Reshaping a nanobody against a Deinococcus HNH domain-containing protein

A methionine sat at the middle of the site, on a helix that also carried lysine, arginine and glutamine side chains. The target was an HNH domain-containing protein from Deinococcus, possibly just one domain of it, and the binder was a nanobody. All structures and outcomes described here were computed and remain unverified by experiment.

Target sequence: MPRADNAIANQTTKAVIPKVVRMTVIQRDLQRCVHCASASSLEFDYLVPPTKGGAAVLGNLQLLCASCMRLKHQGR

Starting nanobody: QVQLVETGGGLVQAGGSLRLSCAASGNISSIDIMGWFRQAPGKQRELVAAIASDGLTIYADSVKGRFTISRDNTKGSVYLQMNSLKPEDTAVYYCAATTPDNDLIDVDYWGRGTQVTVSS

The predicted pose of the binder on its target:
Amino acid sequence: MPRADNAIANQTTKAVIPKVVRMTVIQRDLQRCVHCASASSLEFDYLVPPTKGGAAVLGNLQLLCASCMRLKHQGR
Amino acid sequence: QVQLVETGGGLVQAGGSLRLSCAASGNISSIDIMGWFRQAPGKQRELVAAIASDGLTIYADSVKGRFTISRDNTKGSVYLQMNSLKPEDTAVYYCAATTPDNDLIDVDYWGRGTQVTVSS
């Protein structure tokens, strides 16, 4: 079995999202965090995570800044 | 490494047009998405338009129908035709480029910018 490592895990969020979906999410969300409107340190966030069957589609993705992402993961 | 050089900025009256050009040099085969951002004084830098190597384009809502992005993959150049310019389009315009591993939310290369000033 291939070993999972941090590099593969980090790329899973971005690498499996099709380019057209990534660009469309960026255009829809105005290249800003949907929670705080920051344009810095943005990441793609799954509303339903891939580990729970969430698909890489426009309706299941949004932009969050690193701070809002960390808050989500800490207690959300 | 990649260097990006913008040209075509200047002063124009409202309703006028400008065409921005951005020439990439260096390892241009590594570039996937190219685009334009702009920043007015006191505001955050914002995406204006972008085009991928396969021709996929996106535009900020504020420029749709007025601005057109195009690209020459052979030369590694991207262009922004700006029509029906408004004073609110006044900003420094930056060329941006990304590798396939990144996206417009974590741009790999930035140009130095070119000033566009639209007078009323």

Residues are numbered sequentially along each chain, not by an antibody scheme. Each variant was made from the baseline, the best design up to that point, and compared with it.

The first variant carried Ala52Ser in CDR2, where the alanine had packed against the target's Lys19. Predicted target engagement improved, and Ser52 joined the baseline. The serine kept the lysine contact. In the binder's framework, Gln44 gained a hydrogen bond to the target's Arg32 and Leu47 reached the target's Gln27, while a few other contacts came and went. A small polar residue may have let the nanobody settle a little differently.

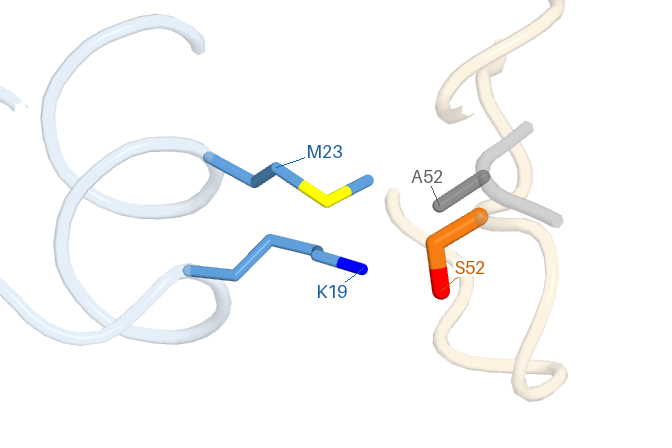
Ala52Ser beside the target's Lys19 and Met23, with the old side chain gray, the new one orange and target residues blue. Dashes in these pictures mark polar contacts in a single prediction; the text follows the consensus of the predictions, so the two can differ.

Ser52Tyr was then paired with Asp103Tyr in CDR3. The serine had rested on the target's Lys19, while the aspartate had formed a salt bridge with its Arg22 and lain against Ile26. Following these mutations, the nanobody was predicted to bind far more weakly. No reliable binding mode emerged. Crowding at 52 or the lost charge at 103 could each have been responsible.

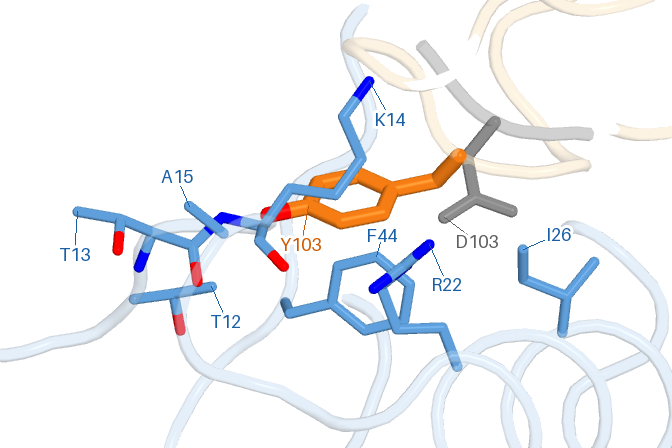
Asp103Tyr, laid onto the earlier design's pose, near the target's Lys14, Arg22, Ile26 and Phe44.

Asp32Glu lengthened a CDR1 side chain that had made a salt bridge with the target's Lys19. The modelled effect on binding was detrimental. The glutamate kept the bridge and also packed against the lysine, so the contacts did not explain the decline. A longer, more flexible side chain may have cost more to hold in place.

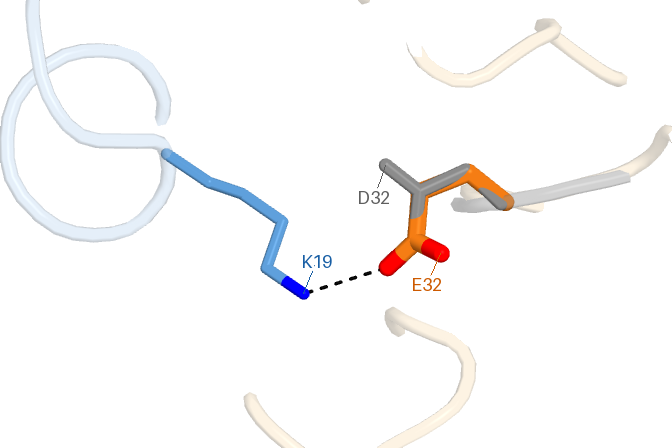
Asp32Glu beside the target's Lys19.

Ser52Trp and Leu56Met came together in CDR2. Both original residues had touched the target's Lys19, and the leucine had also met Val20. Computed engagement fell far below the baseline, with no dependable placement on the target. This resembled the tyrosine variant and suggested little room at 52, although each large ring had arrived with a second mutation.

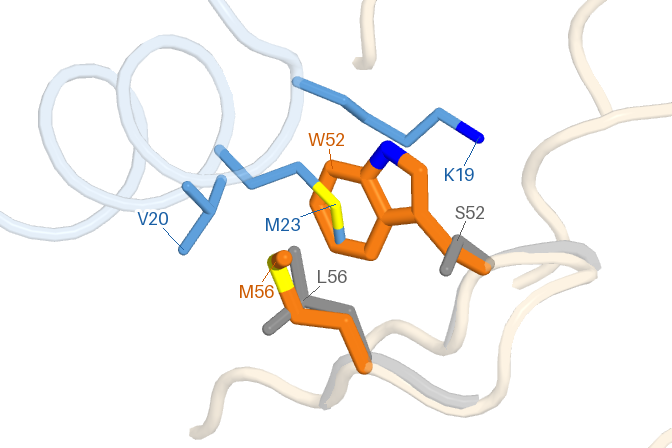
Ser52Trp and Leu56Met, laid onto the earlier design's pose, with the target's Lys19, Val20 and Met23.

Asn102Gly removed the side chain of a CDR3 residue whose backbone had hydrogen-bonded to the target's Lys14. With this mutation, the nanobody was expected to bind more weakly. The glycine only grazed the lysine, and the binder's Gln44 and Leu47 lost their hydrogen bonds to the target's Arg32 and Gln31. Glycine frees the backbone, so it may have loosened a loop shape that supported these contacts.

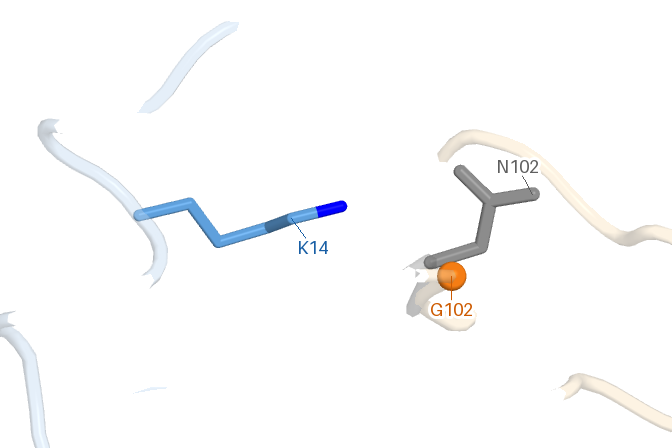
Asn102Gly near the target's Lys14.

Ala50Ser added a hydroxyl to a CDR2 residue that had only brushed the target's Met23. The predicted effect on binding was favorable, and Ser50 was carried forward. The serine itself still made little contact. However, the binder's Arg45 and Leu47 gained backbone hydrogen bonds to the target's Arg32 and Gln27, and its Ser52 now packed on Met23, though its Leu104 left the target's Ile26. The benefit was probably indirect, through the seating of neighboring residues.

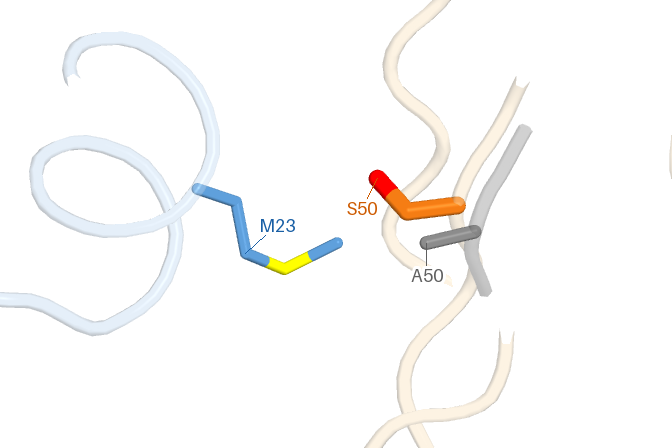
Ala50Ser near the target's Met23.

Ile58Tyr placed an aromatic ring in CDR2, where isoleucine had lain across the target's Met23, Thr24 and Gln27. Modelled engagement was greatly reduced. The tyrosine kept that packing and even added hydrogen bonds to the target's Thr24 and the backbone of Val20. Meanwhile, the binder's Ile33 lost the target's Lys19, and its Leu47 lost the hydrogen bond to Gln27. Fitting the ring may have disturbed the wider interface, a reminder that new hydrogen bonds need not mean a better design.

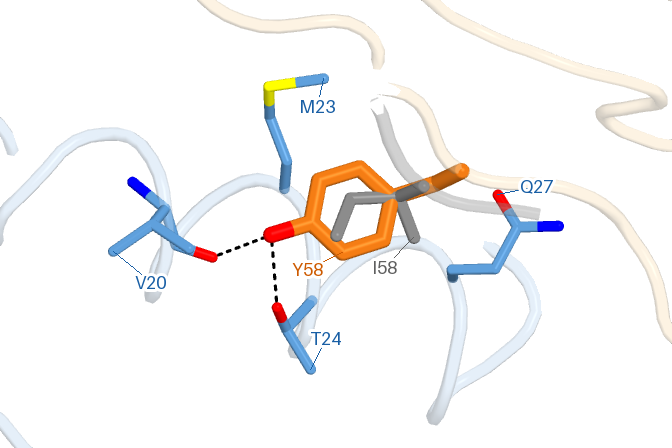
Ile58Tyr against the target's Val20, Met23, Thr24 and Gln27.

Ile105Thr altered a CDR3 residue that had nestled among the target's Ile26, Gln31, Leu42 and Leu63. Afterward, predicted binding was much weaker. The threonine touched Ile26, Leu42 and Phe44 but missed Gln31 and Leu63. The binder's Leu47 also lost its hold on the target's Gln27, and its Gln44 picked up contacts around the target's Ser38. A smaller, polar side chain probably filled this largely hydrophobic patch poorly and let the framework shift.

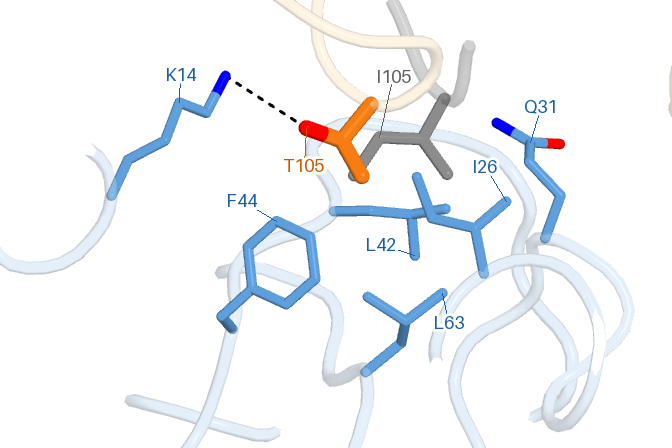
Ile105Thr among the target's Ile26, Gln31, Leu42, Phe44 and Leu63.

Ile33Glu in CDR1 was combined with Leu56Glu in CDR2. Both old side chains had packed on the target's Met23, with the isoleucine also touching Lys19 and the leucine Val20. The computed effect on binding was severely detrimental, and the nanobody had no well-defined position. Despite the nearby lysine, burying charges against methionine and valine was probably costly, though the two mutations could not be judged separately.

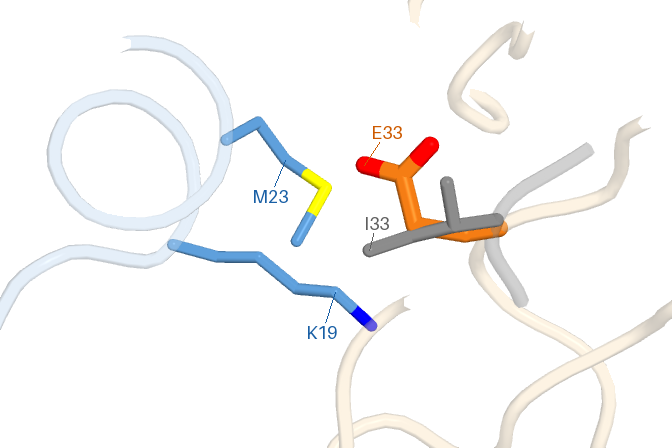
Ile33Glu beside the target's Lys19 and Met23.

Tyr59Val in CDR2 accompanied Asp103Thr. The tyrosine had scarcely reached the target's Gln27, whereas the aspartate now formed salt bridges with its Lys14 and Arg22 and packed on Ile26 and Phe44. Predicted engagement dropped sharply, leaving no trustworthy arrangement of the complex. The lost charge was the likelier cause, but the tyrosine might also have supported the nanobody's own structure.

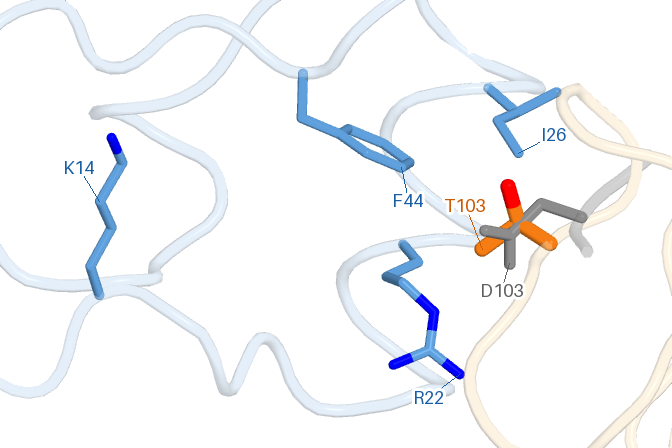
Asp103Thr near the target's Lys14, Arg22, Ile26 and Phe44.

Asp103Ile changed that same aspartate alone, putting a hydrophobic side chain where it had bridged the target's Lys14 and Arg22. Following this mutation, the nanobody was expected to bind far more weakly, and again no convincing complex appeared. Isoleucine might have suited the target's neighboring Ile26 and Phe44, but it could not pair with positive charges. Together with the tyrosine and threonine variants, this pointed to a need for the carboxylate.

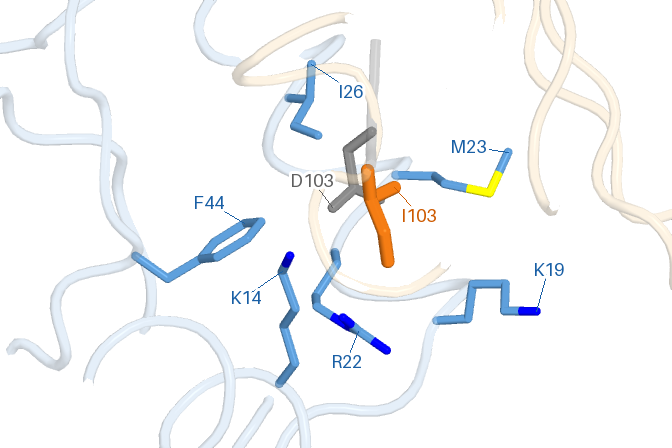
Asp103Ile with the target's Lys14, Arg22, Ile26 and Phe44.

Ile58Val was combined with Asp101Phe in CDR3. The isoleucine had packed on the target's Met23, Thr24 and Gln27, and the aspartate had made only glancing contact with its Lys14. The modelled effect on binding was favorable, and both mutations entered the baseline. The smaller valine kept the same partners, while the backbone of Phe101 hydrogen-bonded to Lys14. An easier fit at 58 or a better loop shape at 101 could have helped, and this variant alone could not distinguish them.

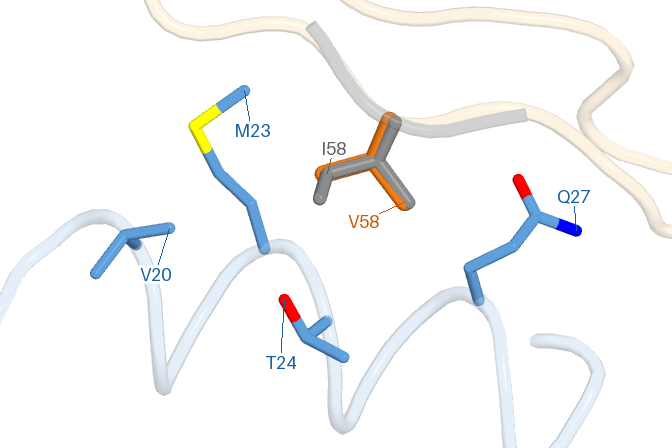
Ile58Val against the target's Val20, Met23, Thr24 and Gln27.

Ser50Ala and Phe101Asp restored two starting residues. The serine had lightly touched the target's Met23, and the phenylalanine had made the backbone hydrogen bond to its Lys14. Computed engagement was reduced. Ala50 remained marginal, and Asp101 found no lasting partner. The binder's Ile33, Leu47 and Leu56 also lost contacts along the target helix. This fitted a supporting role for Ser50, Phe101 or both.

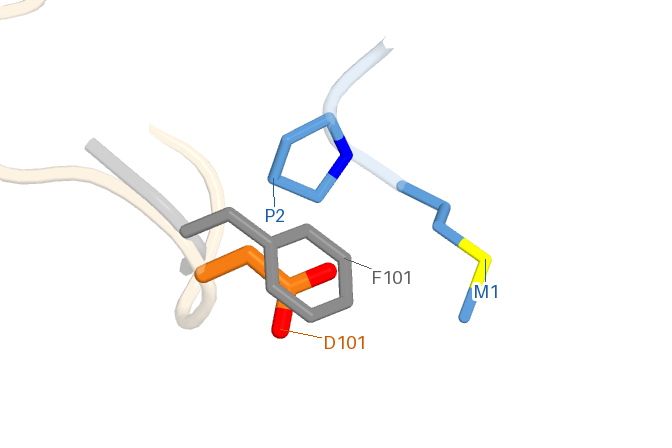
Phe101Asp with the target's Met1 and Pro2.

Asp54Gly and Val58Met both altered CDR2. The aspartate had formed a salt bridge with the target's Lys19, and the valine had sat on its Met23, Thr24 and Gln27. With these mutations, predicted binding was far weaker, and the nanobody could not be placed with confidence. The missing charge, a looser loop or the longer side chain at 58 might each have contributed.

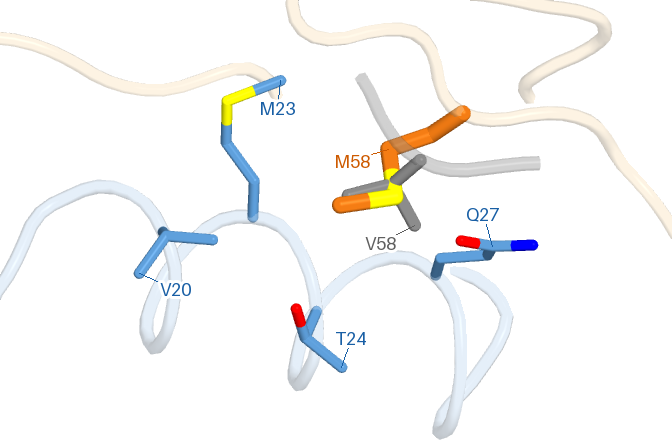
Val58Met near the target's Val20, Met23, Thr24 and Gln27.

Ile105Met exchanged a branched side chain for an unbranched one. The isoleucine had contacted the target's Ile26, Gln31, Leu42, Phe44 and Leu63. The expected effect on binding was strongly detrimental. Methionine kept the hydrophobic partners and lost only Gln31, a small change for so large a decline. Read alongside the threonine variant, it suggested that this patch needed isoleucine's shape as well as its hydrophobicity.

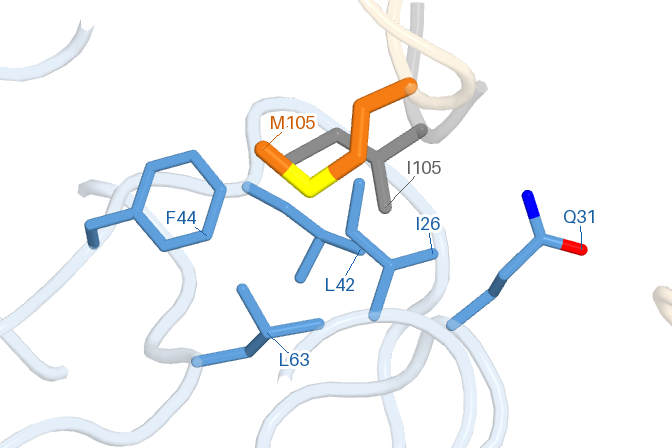
Ile105Met among the target's Ile26, Gln31, Leu42, Phe44 and Leu63.

Val58Ile returned a methyl group to the residue lying on the target's Met23, Thr24 and Gln27. Predicted engagement fell below the baseline. The isoleucine kept Met23 and Gln27 but not Thr24, although it had reached that threonine in earlier designs, so a subtle difference in fit was the likelier reason. Because Phe101 stayed in place, this variant showed that valine had a modelled benefit of its own.

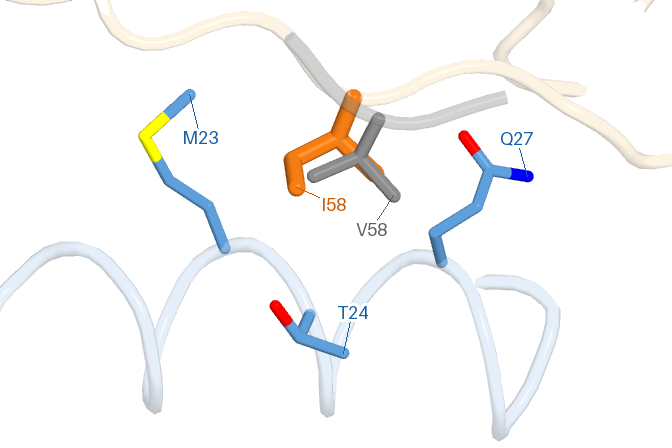
Val58Ile against the target's Met23, Thr24 and Gln27.

Val58Leu moved the branch point outward at the same position, where valine had touched the target's Met23, Thr24 and Gln27. Following this mutation, the nanobody was predicted to bind about as strongly as before, and valine was retained. Leucine packed on Met23 and Thr24 but not Gln27, and the binder's Leu56 lost the target's Lys19. Since leucine and isoleucine are the same size, shape probably mattered here as well as bulk.

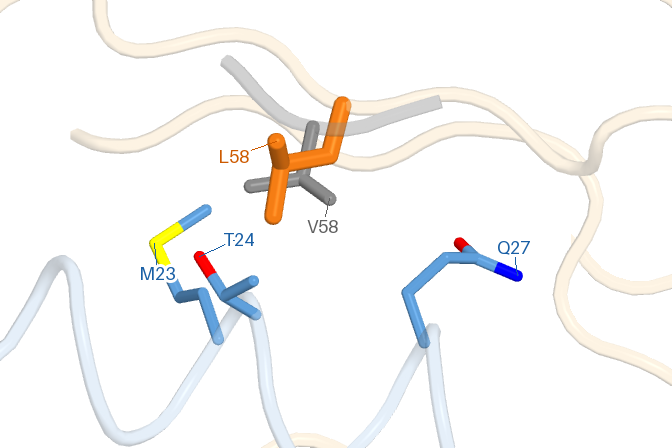
Val58Leu against the target's Met23, Thr24 and Gln27.

The best design overall carried Ala50Ser, Ala52Ser, Ile58Val and Asp101Phe. Its predicted binding was far better than that of the starting nanobody, and its interface was modelled with confidence.

Final nanobody: QVQLVETGGGLVQAGGSLRLSCAASGNISSIDIMGWFRQAPGKQRELVASISSDGLTVYADSVKGRFTISRDNTKGSVYLQMNSLKPEDTAVYYCAATTPFNDLIDVDYWGRGTQVTVSS

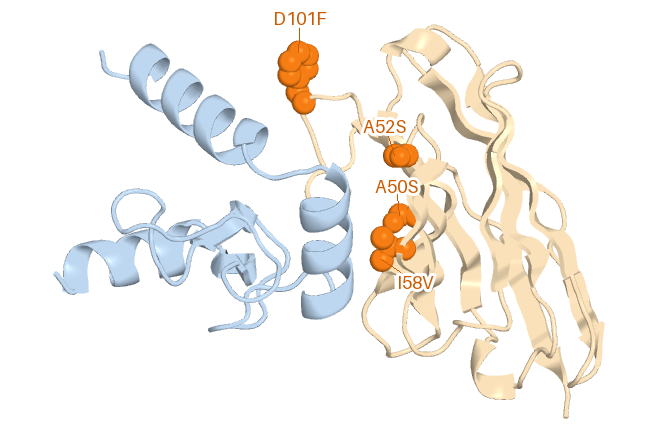
The whole final complex, with the target pale blue, the binder pale orange and the side chains that differ from the start shown as orange spheres.

Against this target, the predictions favored acidic residues facing its positive charges and well-fitted aliphatic residues on its hydrophobic surfaces. The clearest needs were in the binder's CDR3: aspartate at 103 for the target's Lys14 and Arg22, and isoleucine at 105 for the patch formed by Ile26, Leu42, Phe44 and Leu63. The binder's Asp32 and Asp54 paired with the target's Lys19, and its Ile33 and Leu56 covered Met23, although 33, 54 and 56 were only changed in paired mutations. Binder position 58 did best with valine or leucine, and 50 and 52 with serine. Phe101 and the framework residues Gln44, Arg45 and Leu47 supplied hydrogen bonds, mostly through the backbone, but their separate contributions were not established.

The predictions argued against removing the charge at binder position 103, putting threonine or methionine at 105, lengthening Asp32, or placing glycine at 102 or tyrosine at 58. Less certainly, they also disfavored large rings at 52 and charged side chains at 33 and 56, against the target's central methionine.